The target is the PTS lactose/cellobiose transporter subunit IIA.

Target sequence: MAINFEEISFGIVAMSGEARGLMMEAVQKSKMKLFDEANDLIRQSEDKLIEAEKKHMDAVVEEAQGIKHEFSILFVHAEDQLLTTQTLLLVAREFIELYKRIE

Starting nanobody, numbered sequentially along the chain: QVQLVESGGGLVQAGGSLRLSCAASGFIYIMIFMYWYRQAPGKEREWVAAIVEMMGIGRYADSVKGRFTISRDNAKNTVYLQMNSLKPEDTAVYYCNVRYHSIWVGSYDYWGQGTQVTVSA

Backbone model:
């Protein structure tokens, strides 16, 4: 049974959005020098990102196994939300380290 | 130009282990999909494992789940396949495959030359 791309796509968008919110909150906490809270928010954001990545991998595995799917602009949108959120995680971590070093 | 070089194949007794490597060069800095496939004599090429996502989550074909582990070293642009508890039915040429992120537009995928894994009874 083929996966439901609409359901997967909405899940990816939702989890990616939650992760992004947590990442931005972590950066705000680091501005306030609240680094323990910032790190905890990053861990929470990573958990949401893992959920999104697991959903995305379900589609990736079907493609790898030769299952063909129709083009879906919604899934393309979900993928760009996931990828930009992954990039934001890298940047958020760097901002937290930067705030540790500046006064 | 993307190039993939597999290594680590060889002859091993059943129950043994091997670690395959796939060194990649020529990649641009963008997230890419990395896979292992295998092809036994007289059979179609089959998917074995994938690692695509930032968090390093691997996915595995049912036939290898629990025995094989895919991992990635981004600093070396290298993907590994740790193969434990090998069985004679794992005998195949193992191929590394890399794709740019596009499951719709057609094939921009790259394949290595393959590395032979032979598991004796």

All structures and outcomes here are computed, so every statement about binding rests on a prediction and none on a measurement.

The first candidate, Y35T+V52I+E53F, scores far below the starting design. Originally, binder Tyr35 in CDR1 rests on target Val60 and Ala64, while in CDR2 Val52 touches target Met57 and Glu53 hydrogen-bonds to target His56 and Gln86. The variant cannot be placed reliably, so its contacts cannot identify the costly change.

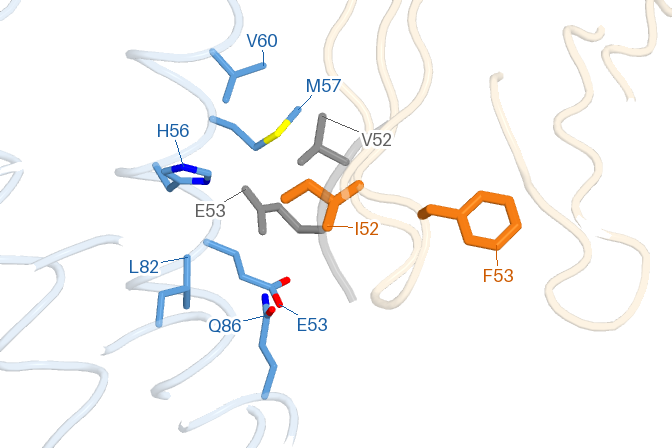
E53F and V52I, overlaid on the earlier pose near target Glu53, His56 and Met57, with old side chains gray, new ones orange and target residues blue. Each close-up shows one of several predicted models, with close polar atoms joined by dashes; the description keeps to bonds found in a majority of the models.

V52L+E53F+M54L is predicted to weaken binding. Binder Phe53 gives up the glutamate's hydrogen bonds and finds no lasting contact, and Leu52 shifts from target Met57 to Glu53. Binder Met54 lay against target Gln86, Leu89 and Leu90, but the shorter, branched leucine only grazes Gln86.

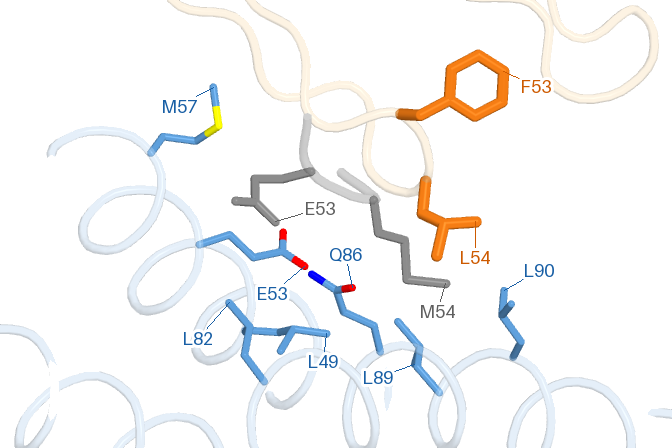
M54L and E53F with target Glu53, Gln86, Leu89 and Leu90.

With M31R+M55F, the modelled interaction gets stronger. In CDR1, Arg31 touches target Leu83 just as methionine did. In CDR2, Phe55 keeps the contacts with target Glu46, Leu49, Ile50 and Glu53 and also reaches Leu89. A broad ring plausibly covers this partly hydrophobic helical surface better, though neither change is tested alone. This becomes the best design so far.

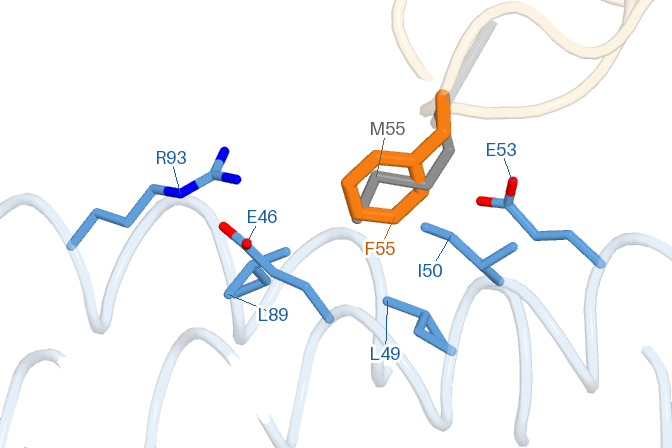
M55F with target Glu46, Leu49, Ile50 and Leu89.

R59Y+R99V is predicted to be very harmful. Binder Arg59 in CDR2 formed a salt bridge with target Asp58, hydrogen-bonded to the Lys54 backbone and lay along Met57 and Val61. Uncharged tyrosine retains only Met57. In CDR3, Val99 loses arginine's faint contact with target Glu63. Both changes remove positive charge near acidic residues, a likely cost.

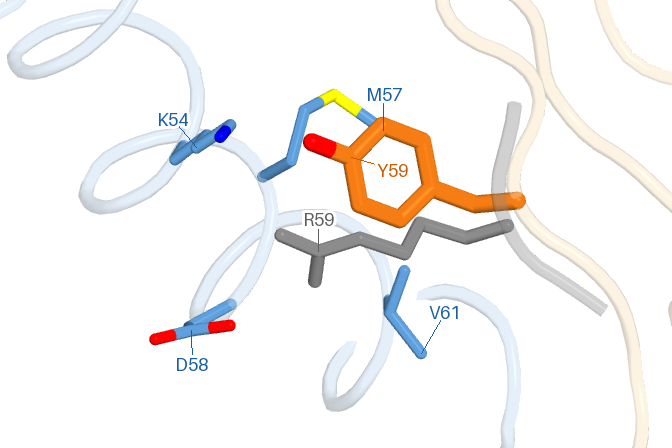
R59Y with target Lys54, Met57, Asp58 and Val61.

The candidate V52H+R59S+I103F scores below the best design so far. Binder His52 adds hydrogen bonds to target Glu53 and His56, and Phe103 in CDR3 settles against target Phe5, Ala59, Val60, Glu63 and Phe75. Ser59, however, keeps only target Met57. Losing the Asp58 salt bridge, along with the bond from binder Met54's backbone to target Glu53, may outweigh those gains.

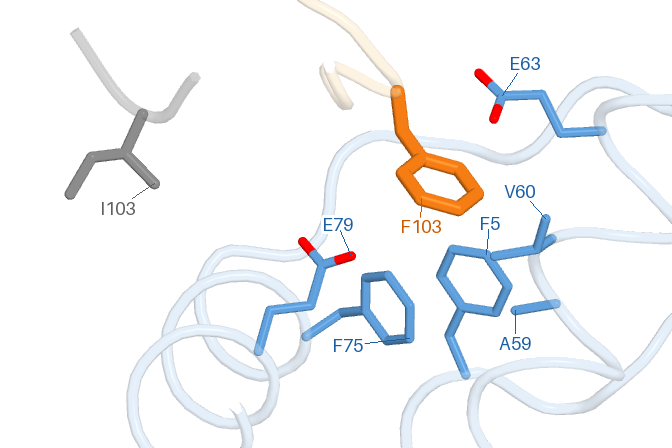
I103F near target Phe5, Val60, Glu63 and Phe75, with the old binder overlaid on the new pose.

E53Q+F55Y+I103N is expected to be a weaker binder. Gln53 removes a negative charge near the target's own Glu53, but loses the hydrogen bonds to target His56 and Gln86. Binder Tyr55 picks up target Gln86 while leaving Glu46, Leu49 and Leu89, perhaps because its hydroxyl fits poorly there. Binder Asn103 touches target Val76, but Met54 slips off target Leu89 and Leu90.

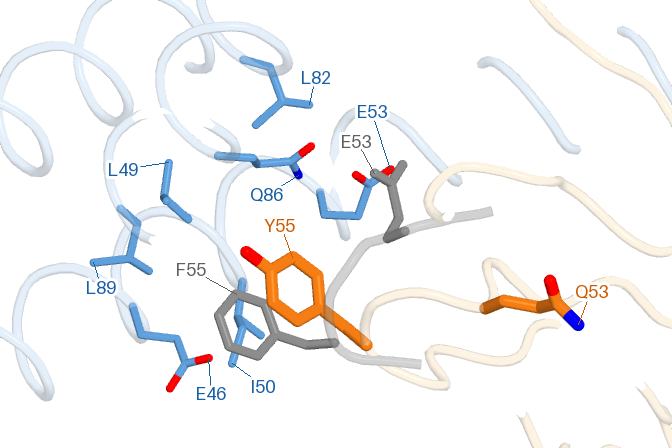
F55Y and E53Q with target Leu49, Ile50, Glu53 and Gln86.

F33V+V52S+E53G is predicted to strengthen binding. Binder Val33 in CDR1 trades phenylalanine's contact with target His56 for Met57 and Val60, and Arg31 moves from target Leu83 to Leu90. Gly53 removes the like-charge pairing with target Glu53, which now hydrogen-bonds to binder Ser52. Earlier candidates removed that charge without benefit, so the smaller side chains may also help the loops settle. All three changes are carried forward.

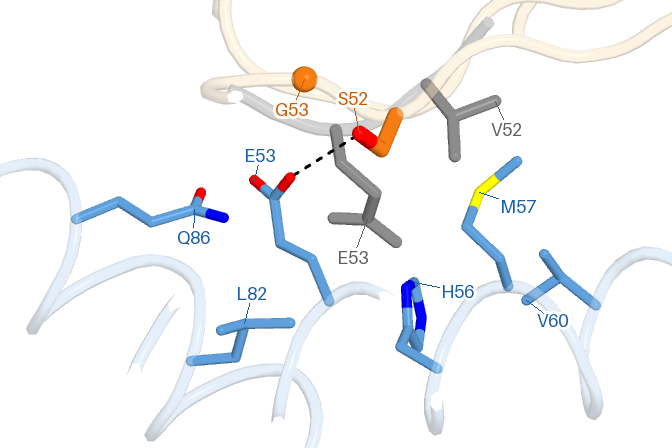
E53G and V52S with target Glu53, His56 and Met57.

The modelled interaction weakens with V33I+I51H+I57S. Binder Ile33 keeps target Met57 but loses Val60, and His51 brushes Met57 as lightly as isoleucine did. Ser57 in CDR2 replaces packing against target Glu53 and Lys54 with a hydrogen bond to Glu53, while binder Met54 loses its backbone bond to that residue. New CDR3 contacts, including a salt bridge from Arg99 to target Glu63, apparently do not compensate.

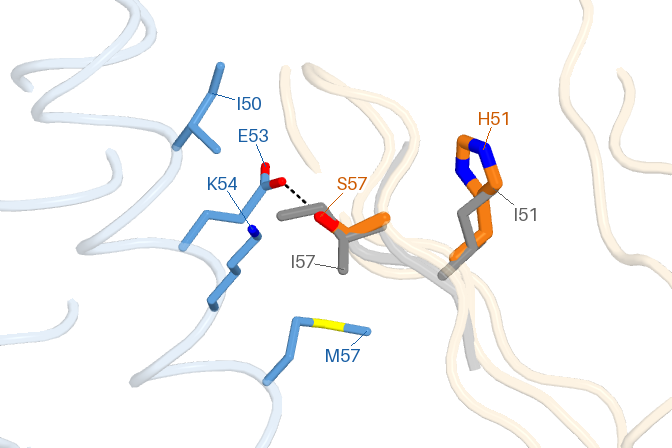
I57S and I51H with target Glu53, Lys54 and Met57.

V33L+Y35L+S52R is predicted to be harmful. Binder Leu33 preserves valine's contacts, but Leu35 leaves target Val60 and scarcely reaches Ala64. Arg52 extends to a salt bridge with target Glu79, while target Glu53 loses its hydrogen bonds to binder positions 52, 54 and 55. The long side chain may unsettle CDR2.

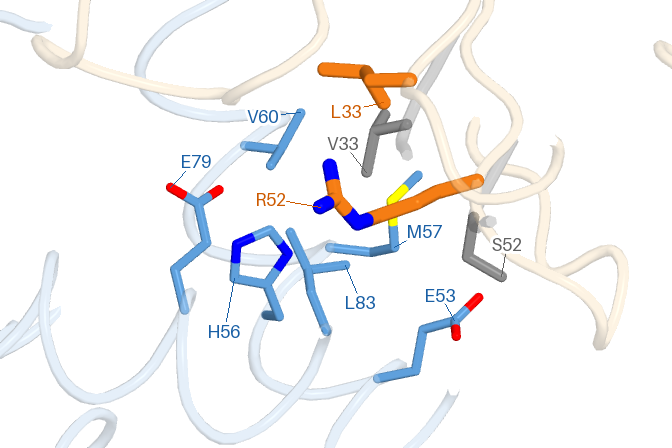
S52R and V33L with target Glu53, Met57, Val60 and Glu79.

R31W+V33Q is predicted to be harmless, with no clear gain. Binder Trp31 exchanges target Leu90 for Leu83 and Thr87, hydrogen-bonding to the latter, while Gln33 keeps target Met57 but loses Val60. Either both sites are tolerant or the effects cancel. The changes are not kept.

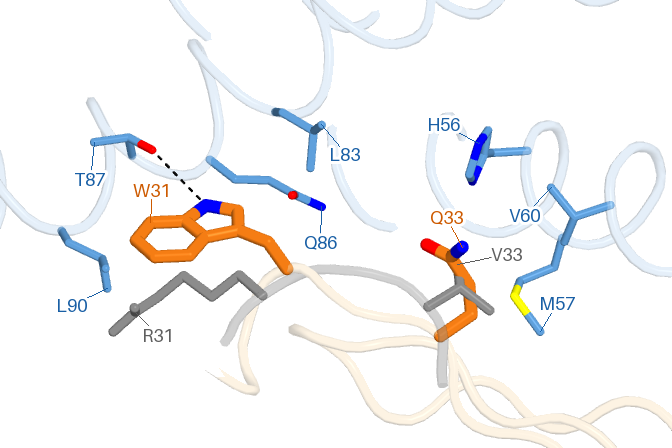
R31W and V33Q with target Met57, Val60, Leu83 and Thr87.

A50L+F55L+G56S scores far below the best design so far. Binder Leu50 packs against target Met57, Val60 and Val61, where alanine made little contact. Leu55, though, loses target Glu46 and Leu49 and the backbone bond to Glu53. Binder Ser56 makes no lasting contact, and replacing a flexible glycine may strain the CDR2 turn.

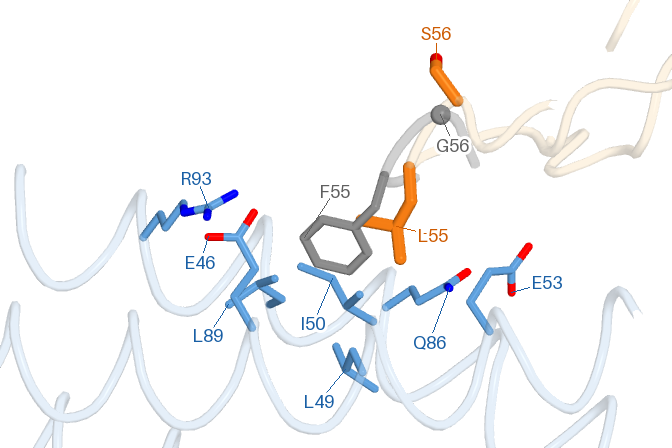
F55L and G56S with target Glu46, Leu49, Ile50 and Glu53.

F55K+R59D is predicted to weaken binding. Binder Lys55 gains a salt bridge with target Glu46 but no longer covers Leu49. Asp59 puts a negative charge where arginine paired with target Asp58, and touches only Val61. Binder Met54 also moves from target Leu89 and Leu90 to Leu49.

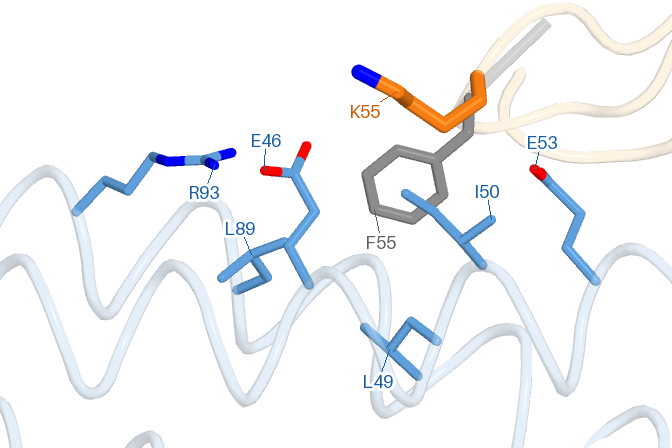
F55K with target Glu46, Leu49 and Ile50.

Y35N+S52Q+F55M is expected to be a much weaker binder. Met55 touches the same target residues as phenylalanine, but it and binder Met54 lose their backbone bonds to target Glu53. Binder Gln52 hydrogen-bonds to target His56 instead of Glu53, and Asn35 only skims target Val60 and Ala64. This resembles the earlier pairing of a smaller residue at 35 with a larger one at 52.

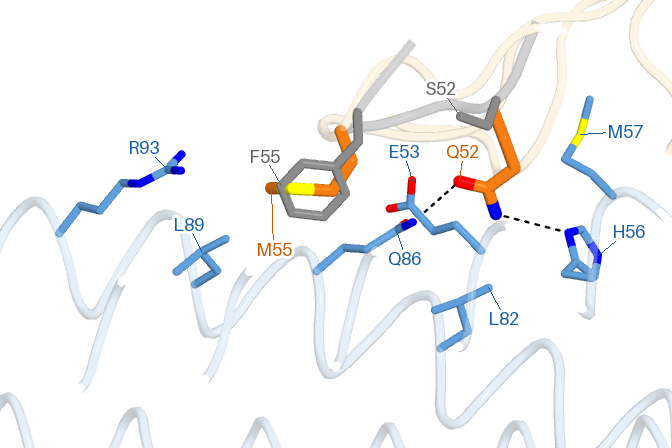
F55M and S52Q with target Glu53, His56 and Met57.

For F55L+R99D+I103A, the modelled interaction is weaker. Binder Leu55 again misses target Glu46 and Leu49, although its backbone bond to Glu53 survives this time. Asp99 loses arginine's light contacts and may be repelled by target Glu63. Binder Ala103 no longer reaches target Val76.

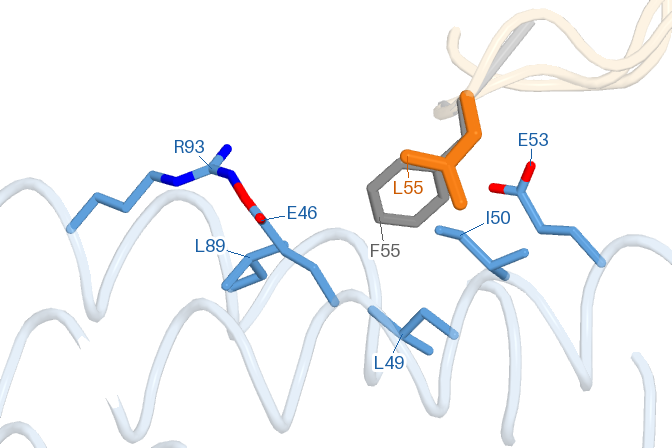
F55L with target Glu46, Leu49, Ile50 and Glu53.

F55I+R59K also scores below the best design so far. Binder Ile55 holds its backbone bond but packs only against target Ile50. Lys59 still lies along target Met57 and Val61, yet forms no salt bridge with Asp58. Positive charge alone seems insufficient, and arginine's reach and broad guanidinium group may matter.

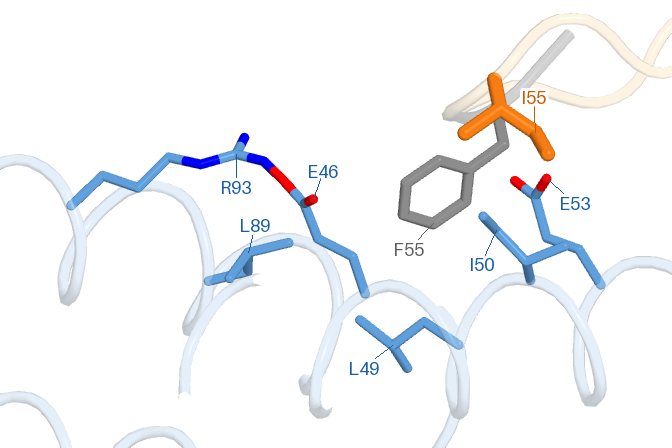
F55I with target Glu46, Leu49, Ile50 and Glu53.

I32N+W104V+S107R is predicted to be helpful. Asn32 in CDR1 loosens isoleucine's contact with target Leu83. In CDR3, neither tryptophan nor valine at 104 has a lasting contact, and Arg107 just brushes target Glu63. These contacts do little to explain the gain, which may be indirect: binder Arg99 now forms a salt bridge with target Glu63, and His101 packs against Glu63 and hydrogen-bonds to Glu79. The changes are kept.

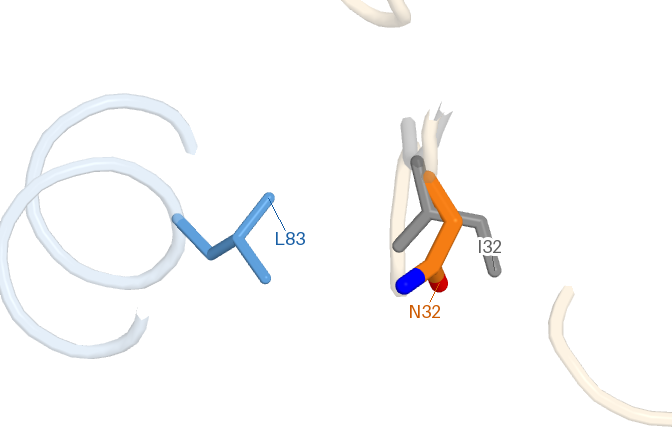
I32N beside target Leu83.

The best design overall carries M31R+I32N+F33V+V52S+E53G+M55F+W104V+S107R. Its interface is modelled with confidence, and it is predicted to bind far more strongly than the starting nanobody.

Final sequence: QVQLVESGGGLVQAGGSLRLSCAASGFIYIRNVMYWYRQAPGKEREWVAAISGMFGIGRYADSVKGRFTISRDNAKNTVYLQMNSLKPEDTAVYYCNVRYHSIVVGRYDYWGQGTQVTVSA

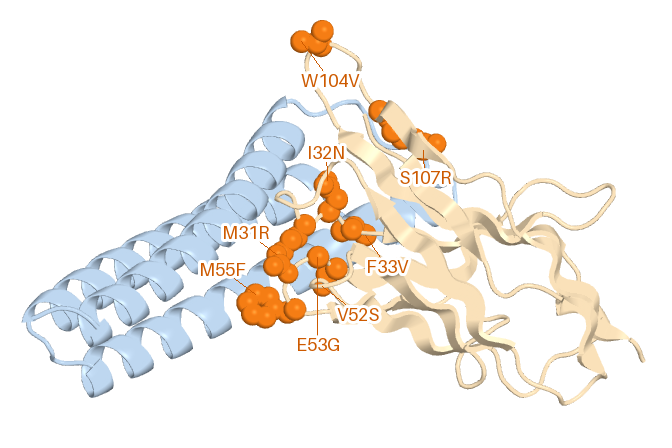
The final complex, with the target pale blue, the binder pale orange and side chains that differ from the start as orange spheres.

The predictions favor a binder that covers the target's hydrophobic helical surfaces and supplies partners for the acidic residues among them, though the changes came in groups and each position's role is inferred. In CDR2, they favor Phe55 over target Leu49 and Ile50, Met54 against Leu89 and Leu90, and Ile57 against Glu53 and Lys54. Small residues at binder positions 52 and 53 accompany hydrogen bonds to target Glu53 from Ser52 and the backbones of 54 and 55. Binder Arg59 pairs with target Asp58, while aromatic Tyr35 and framework Trp47 cover the stretch from target Val60 to Gln65. In CDR3, Arg99 and His101 engage target Glu63 and Glu79. Binder positions 31 and 33 appear more flexible in what they accept.

The predictions disfavor replacing Arg59 or Phe55, even conservatively, shrinking Tyr35, enlarging position 52, and placing acidic side chains near target Glu53, Asp58 or Glu63. Candidates that gain contacts elsewhere while loosening the CDR2 interactions repeatedly score lower.